A nanobody against ARAD1C25916p

The starting design was a 115-residue nanobody, modelled against a helix and the neighbouring strand of ARAD1C25916p, a protein from Saccharomycetales. All structures and binding effects described here came from building and scoring computer models, and none was measured.

Target: MTNDLQYQFSVTVPFETSRQANIALKSLDPDPELKPDQLNKVLSVKGNDLCATFSAVTDRTLRVGVNSFFDNLNLVVECMDQLDTVRG

Starting nanobody: QVQLQESGGGLVQPGGSLRLSCAASGSIFSAYNMGWYRQPPGKQREWVATILSTGVAAYADSVKGRFAISRDNAKNTVYLQMNDLKPEDTAVYYCNAFNKASESWGQGTQVTVSS

The predicted pose of the binder on its target:
Amino acid sequence: MTNDLQYQFSVTVPFETSRQANIALKSLDPDPELKPDQLNKVLSVKGNDLCATFSAVTDRTLRVGVNSFFDNLNLVVECMDQLDTVRG
Amino acid sequence: QVQLQESGGGLVQPGGSLRLSCAASGSIFSAYNMGWYRQPPGKQREWVATILSTGVAAYADSVKGRFAISRDNAKNTVYLQMNDLKPEDTAVYYCNAFNKASESWGQGTQVTVSS
């Protein structure tokens, strides 16, 4: 039941351009094999901002998902920094 | 494992400011993402802010525009600058460090906002 996803987290991550935000969205898009009755993750772009919303059945499930998101975001940002120096 | 120690908490009037510090030891600080969580009296712990190892910062909506997270890798320290404090910001504030392999927490520092 959707009411069982009582642990919620939302974050807005600003980028310098909408292109960067959309690249991040494509890189961080959820795995389609996720179990939506245990963890729901929604990503979108608004302007230059990547918006992420998480809902989970337990605090532990939420925190694992959020930490994974931040680790993956870190890798995406590192890749963008290298691409910026190449201007490609 | 990284070990974390918070400081800078205290009693402040509404509208005031505090700067929290969290000193890290025991591991390579620059490889960790760092964050702040808080636990208000009688409530669940809630996320406040995160700063990635790359320097990217993110904030909860309730503190956006009022709080600023920063890190100093040379001093192995993360900071939370808290401005325009409100009674609802009253909580124990916890420093957090994580990567793919591990997660560590500090013991917490009390922030009380009261007239």

In sequential numbering, the nanobody's Trp47, Thr50, Leu52 and Phe98 gathered around the target's Phe70, with Trp47 also reaching Phe9 and Val11 on the strand. Along the target helix, Asp71 took hydrogen bonds from the nanobody's Asn33 and the backbone of Lys100. Ser53 and Thr54 of CDR2 hydrogen-bonded to target Asn74. At the helix's other end, the nanobody's Glu103 and Arg45 formed salt bridges with target Arg63 and Asp59, respectively. Each step mutated the template, meaning the best design so far, and was judged against it.

The first step, Ser53Ala/Asn99Tyr, was far inferior by the score, and no reliable pose emerged. Ser53 had hydrogen-bonded to target Asn74, while Asn99 had only grazed Asp71. Losing the hydroxyl or adding a bulky ring could have been responsible, but the two were not separated.

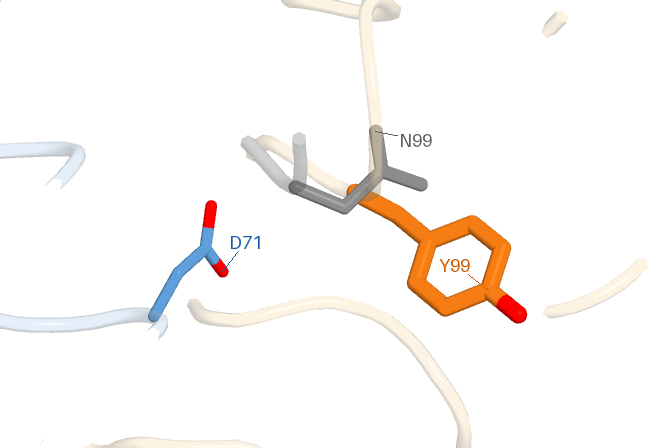
Asn99Tyr near target Asp71, overlaid on the earlier pose, with the old side chain gray, the new one orange and target residues blue. Here and below, any dashes link polar atoms that lie close in one sampled model; the discussion ignores those that don't recur across predictions.

With Ala58Leu, the modelled interface improved greatly. The alanine in CDR2 had scarcely reached the target's Val11, Thr12 and Phe70, whereas leucine packed against Val11, Val13 and Phe70. It probably filled a hydrophobic gap between strand and helix, outweighing the loss of a contact between the nanobody's Thr54 and target Val77. This became the template.

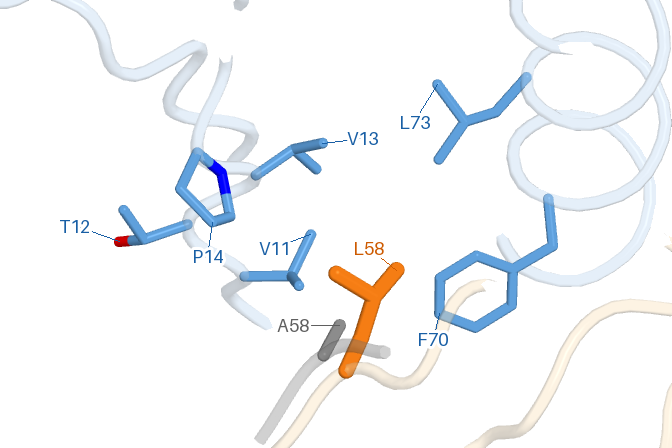
Ala58Leu with target Val11, Thr12, Val13, Pro14, Phe70 and Leu73.

Leu52His was predicted to bind much more weakly and could not be placed with confidence. Leucine had rested on the target's Phe70, Leu73 and Asn74. A polar, flat imidazole presumably suited that largely greasy surface poorly, and Leu52 stayed.

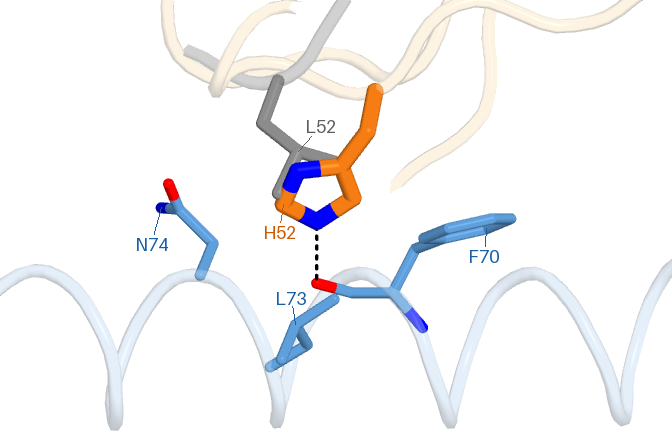
Leu52His beside target Phe70, Leu73 and Asn74.

Val56Leu/Lys100Met left the score essentially unchanged. Residue 56 traded its contact with target Val77 for Leu73 and Gly88. In this template Lys100 had hydrogen-bonded to target Asn72; methionine gave that up, but still lay against Asp71 and bonded to it through the backbone. The exchanges may simply have balanced, and the template was retained.

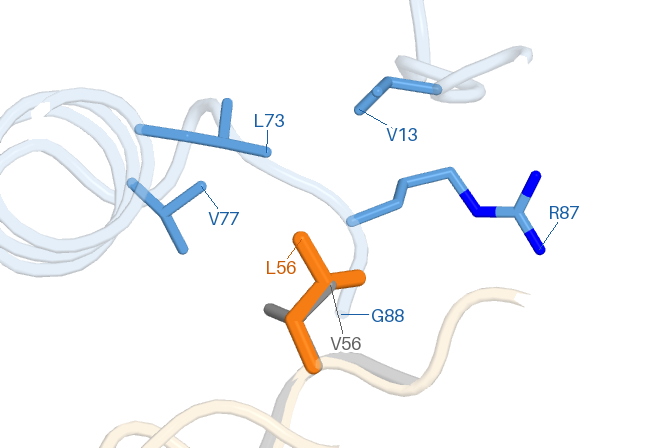
Val56Leu with target Val13, Leu73, Val77, Arg87 and Gly88.

Next came Thr54Ala/Val56Leu/Lys100Met, which was superior by the score and became the template. Alanine lost threonine's side-chain hydrogen bond to target Asn74 and its packing on Asn74 and Glu78, but kept the backbone bond and settled against Val77. Met100 behaved as before, and Leu56 made only glancing contacts. Since the other two mutations had been neutral together, the gain pointed to Thr54Ala, at least in their company. Perhaps the smaller residue let the loop sit more comfortably on the helix.

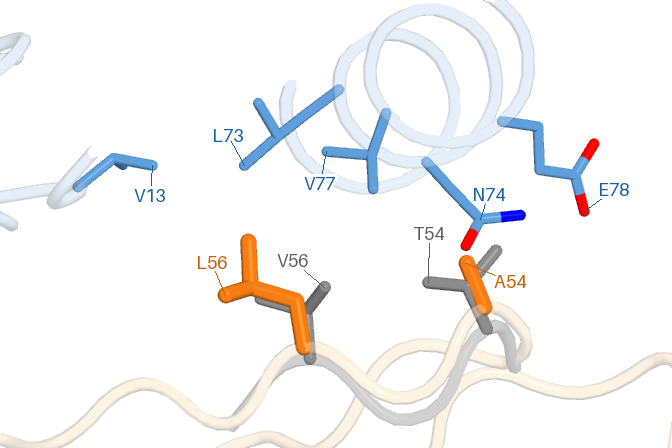
Thr54Ala and Val56Leu with target Val13, Leu73, Asn74, Val77 and Glu78.

The modelled interface deteriorated sharply with Asn33Gly. This CDR1 asparagine had hydrogen-bonded to target Asp71, and glycine was left with just a faint contact to Asn67. As the only mutation in the step, it suggested that the acid needed a hydrogen-bond donor here, although glycine may also have loosened the loop.

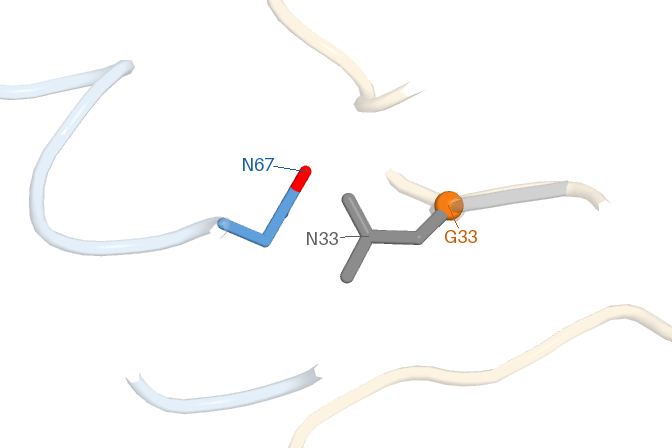
Asn33Gly near target Asn67, with the earlier nanobody overlaid on the new pose.

Asn33Tyr/Met100Arg/Glu103Asp scored far below the template. Tyr33 and Arg100 only brushed target Asp71, so the hydrogen bonds from both positions were gone, and arginine formed no salt bridge in return. The shorter Asp103 still paired with target Arg63 but lost the bond to Asn67. Any of these losses along the helix could have contributed.

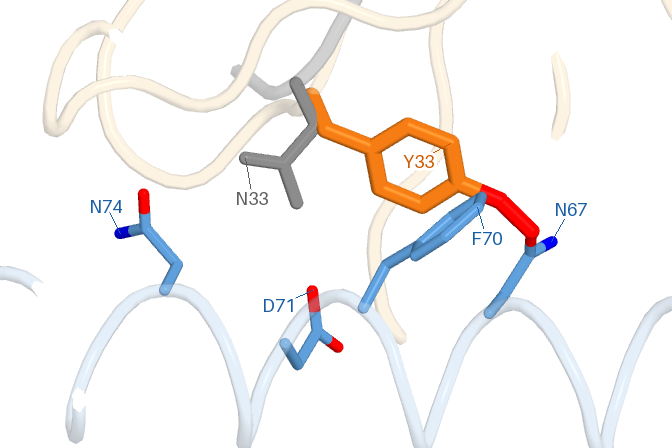
Asn33Tyr with target Asn67, Phe70, Asp71 and Asn74.

For Thr50Val/Leu56Phe/Phe98Asn, predicted binding was much weaker. Val50 contacted target Phe70 as threonine had, and Phe56 gained packing against Val13, Pro14 and Val77. Asn98, however, kept only the contact with Asn67 and no longer covered Phe70. Removing a ring from the centre plausibly cost more than the edge gained, though no mutation was tested alone.

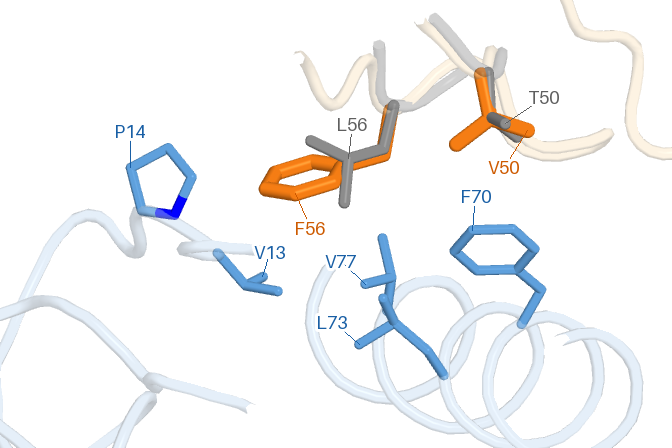
Leu56Phe and Thr50Val with target Val13, Pro14, Phe70, Leu73 and Val77.

Leu52Val/Leu58Gly/Glu103Ala proved greatly inferior by the score, with no dependable pose. It trimmed both leucines that had lain against target Phe70 and removed the carboxylate that had engaged Arg63 and Asn67. With hydrophobic and polar contacts stripped together, the cost could not be apportioned.

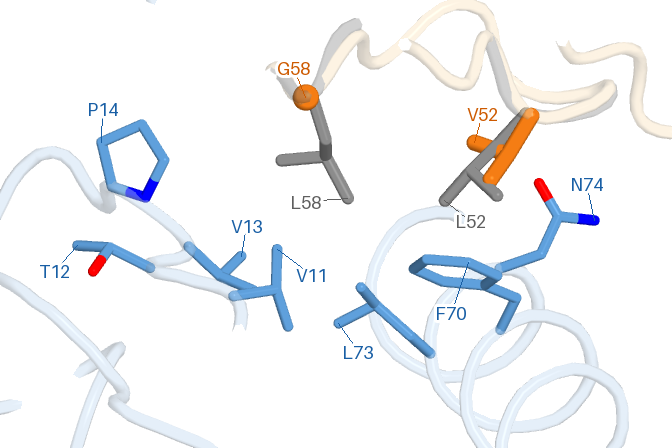
Leu52Val and Leu58Gly overlaid on the earlier pose, with target Val11, Val13, Phe70, Leu73 and Asn74 among the residues drawn.

Asn33His made no appreciable difference to the modelled interface. Histidine preserved the hydrogen bond to target Asp71 and added packing on Asn74. Set beside glycine and tyrosine, neither of which made that bond, it suggested that a well-placed donor mattered more than the residue's identity. The template kept its asparagine.

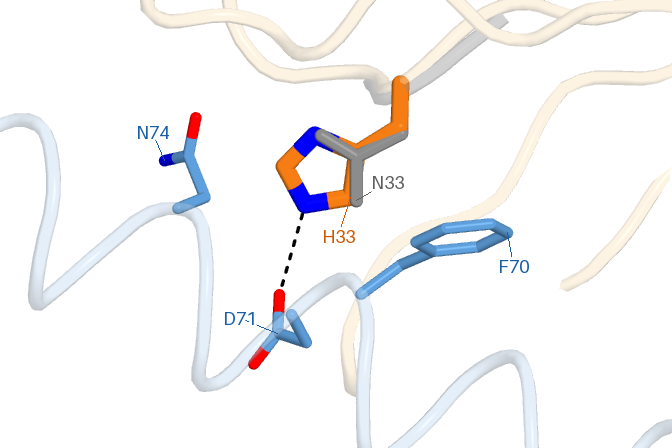
Asn33His beside target Phe70, Asp71 and Asn74.

Leu58Phe/Phe98His was predicted to bind more weakly. Phe58 kept leucine's partners on the target and added Leu73, while the nanobody's Leu56 came to rest on Val77. His98 stayed against Asn67 and gained a hydrogen bond to Asp71, but lost contact with Phe70. That loss, or crowding by the ring at 58, may have outweighed the new contacts.

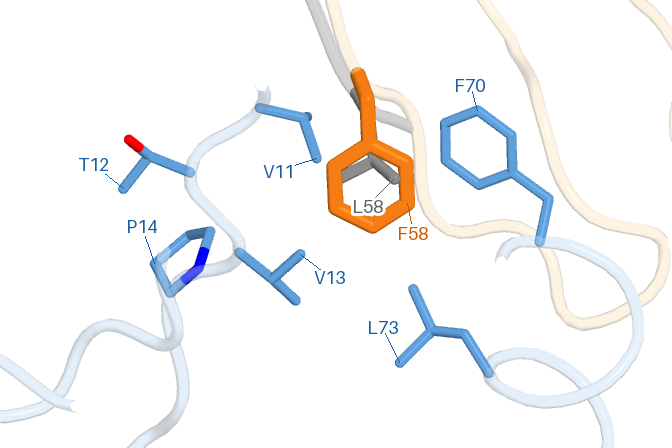
Leu58Phe with target Val11, Thr12, Val13, Pro14, Phe70 and Leu73.

After Thr50Leu/Ser53Ala/Ala54Gly, the modelled interface deteriorated. Leu50 still met target Phe70, but the nanobody's Trp47 no longer did, possibly because the larger neighbour intruded. Ala53 lost the hydrogen bond to target Asn74, and Gly54 kept its backbone bond while giving up Val77. These losses came together, so none could be singled out.

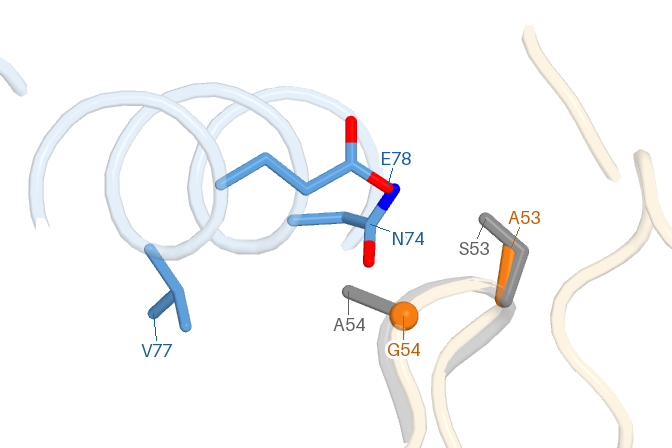
Ala54Gly and Ser53Ala with target Asn74, Val77 and Glu78.

Ser53Ile/Phe98His was predicted to bind more tightly and became the template. Ile53 bonded to target Asn74 through its backbone, so the serine hydroxyl was evidently dispensable. This time His98 retained packing on both Asn67 and Phe70, while hydrogen-bonding to Asp71 and the backbone of Asn67. The nanobody's Met100 also reached target Leu75. Histidine seemed to suit this boundary between aromatic and polar surface when Leu58 was present, but the gain belonged to the pair of mutations.

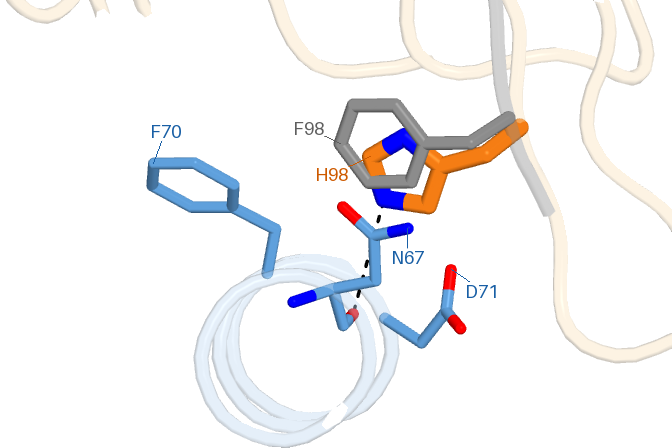
Phe98His with target Asn67, Phe70 and Asp71.

By the score, Asn33Asp/Leu58Arg was far inferior, and its pose was uncertain. Aspartate replaced the donor to target Asp71 with a like charge, and arginine put a charge where leucine had met Val11, Val13 and Phe70. Either repulsion or the cost of burying a charge could have accounted for the result.

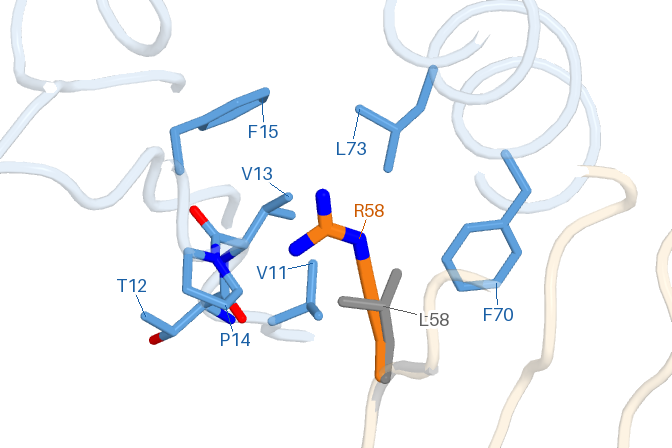
Leu58Arg overlaid on the earlier pose, with target Val11, Val13, Phe70 and Leu73 among the residues drawn.

Asn33His/Leu58Trp caused a large drop in predicted binding and yielded no trustworthy pose. Histidine had maintained the bond to target Asp71 on an earlier template, so suspicion fell mainly on tryptophan. It was probably too big for the space leucine had occupied between the target's strand and helix.

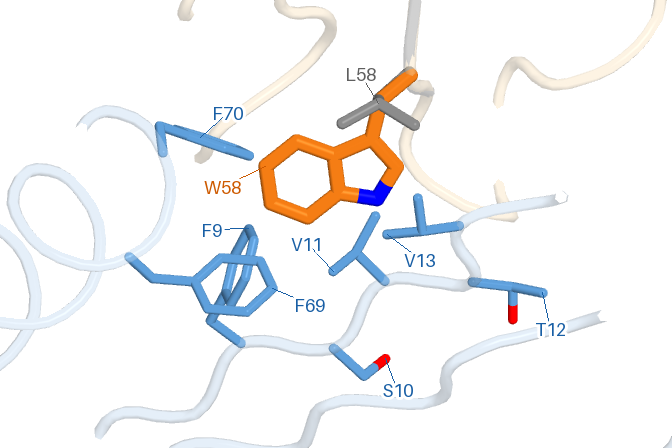
Leu58Trp overlaid on the earlier pose, with target Phe9, Ser10, Val11, Thr12, Val13, Phe69 and Phe70.

With Glu103Phe alone, the modelled interface deteriorated severely. This CDR3 glutamate had lain along target Arg63, formed a salt bridge with it and hydrogen-bonded to Asn67. Phenylalanine hardly reached either. The nanobody's Arg45 was no longer close to the like-charged Arg63, but any relief apparently fell well short of replacing the polar contacts.

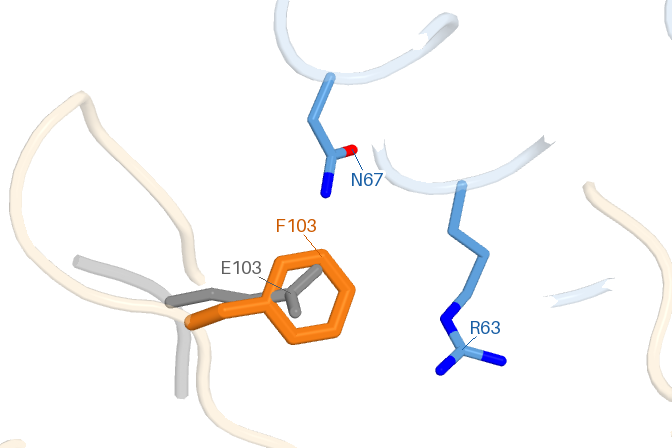
Glu103Phe beside target Arg63 and Asn67.

Asn33Val/Leu58Arg/Asn99Phe was expected to bind far more weakly, and no convincing pose was found. Valine could not supply asparagine's hydrogen bond to target Asp71, arginine again replaced the leucine on the hydrophobic patch, and a ring took over a position that had only skimmed Asp71. Their individual effects remained unresolved.

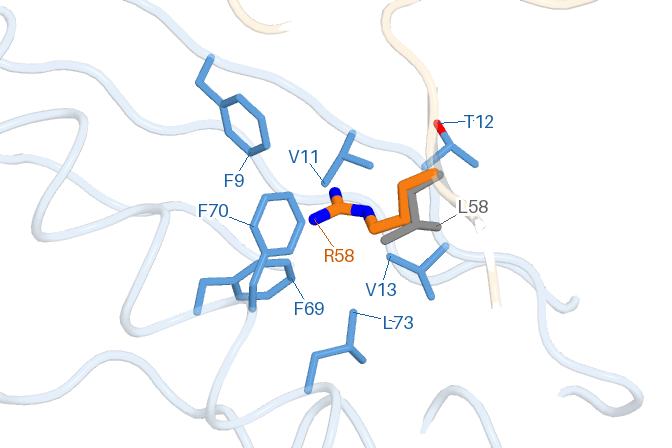
Leu58Arg overlaid on the earlier pose, with target Phe9, Val11, Thr12, Val13, Phe69, Phe70 and Leu73.

The best design overall was the template from the thirteenth step, carrying Ser53Ile/Thr54Ala/Val56Leu/Ala58Leu/Phe98His/Lys100Met. It was far superior to the start by the score, and its interface was modelled with confidence, although the original salt bridge to target Asp59 was absent.

Final nanobody: QVQLQESGGGLVQPGGSLRLSCAASGSIFSAYNMGWYRQPPGKQREWVATILIAGLALYADSVKGRFAISRDNAKNTVYLQMNDLKPEDTAVYYCNAHNMASESWGQGTQVTVSS

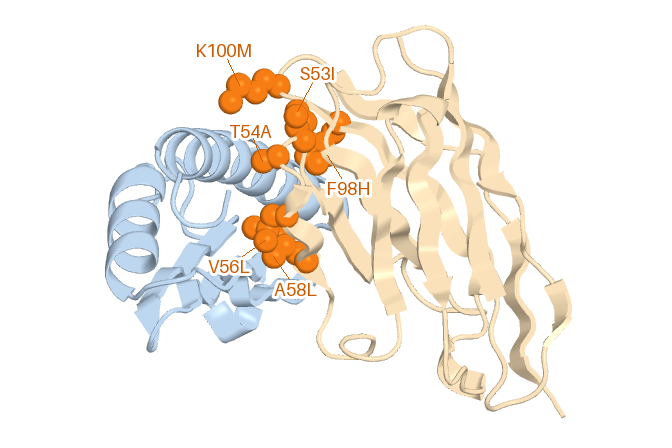
The final complex, with the target pale blue, the nanobody pale orange and side chains that differ from the start as orange spheres.

The predictions favored a binder that covers the target's Phe70 and the adjoining Val11 and Val13 with well-fitted, mostly hydrophobic side chains. Leucine at nanobody position 58 gave the clearest gain, alongside Trp47, Thr50 and Leu52. Alanine appeared too small at 58, and every variant with glycine, arginine or an aromatic residue there scored lower, though always with other mutations present.

Around that core, the models favored polar partners for the target helix. Asp71 was best served by a compact donor, asparagine or histidine, at nanobody position 33, and Arg63 and Asn67 by glutamate at 103. The best design also had histidine at 98, which covered Phe70 while making hydrogen bonds, and methionine at 100 against Asp71 and Leu75. At target Asn74, backbone bonds from Ile53 and the small Ala54 sufficed. The predictions argued against a polar ring at 52, charge or excess bulk at 58, removing the donor at 33, and trading the carboxylate at 103 for a hydrophobic side chain.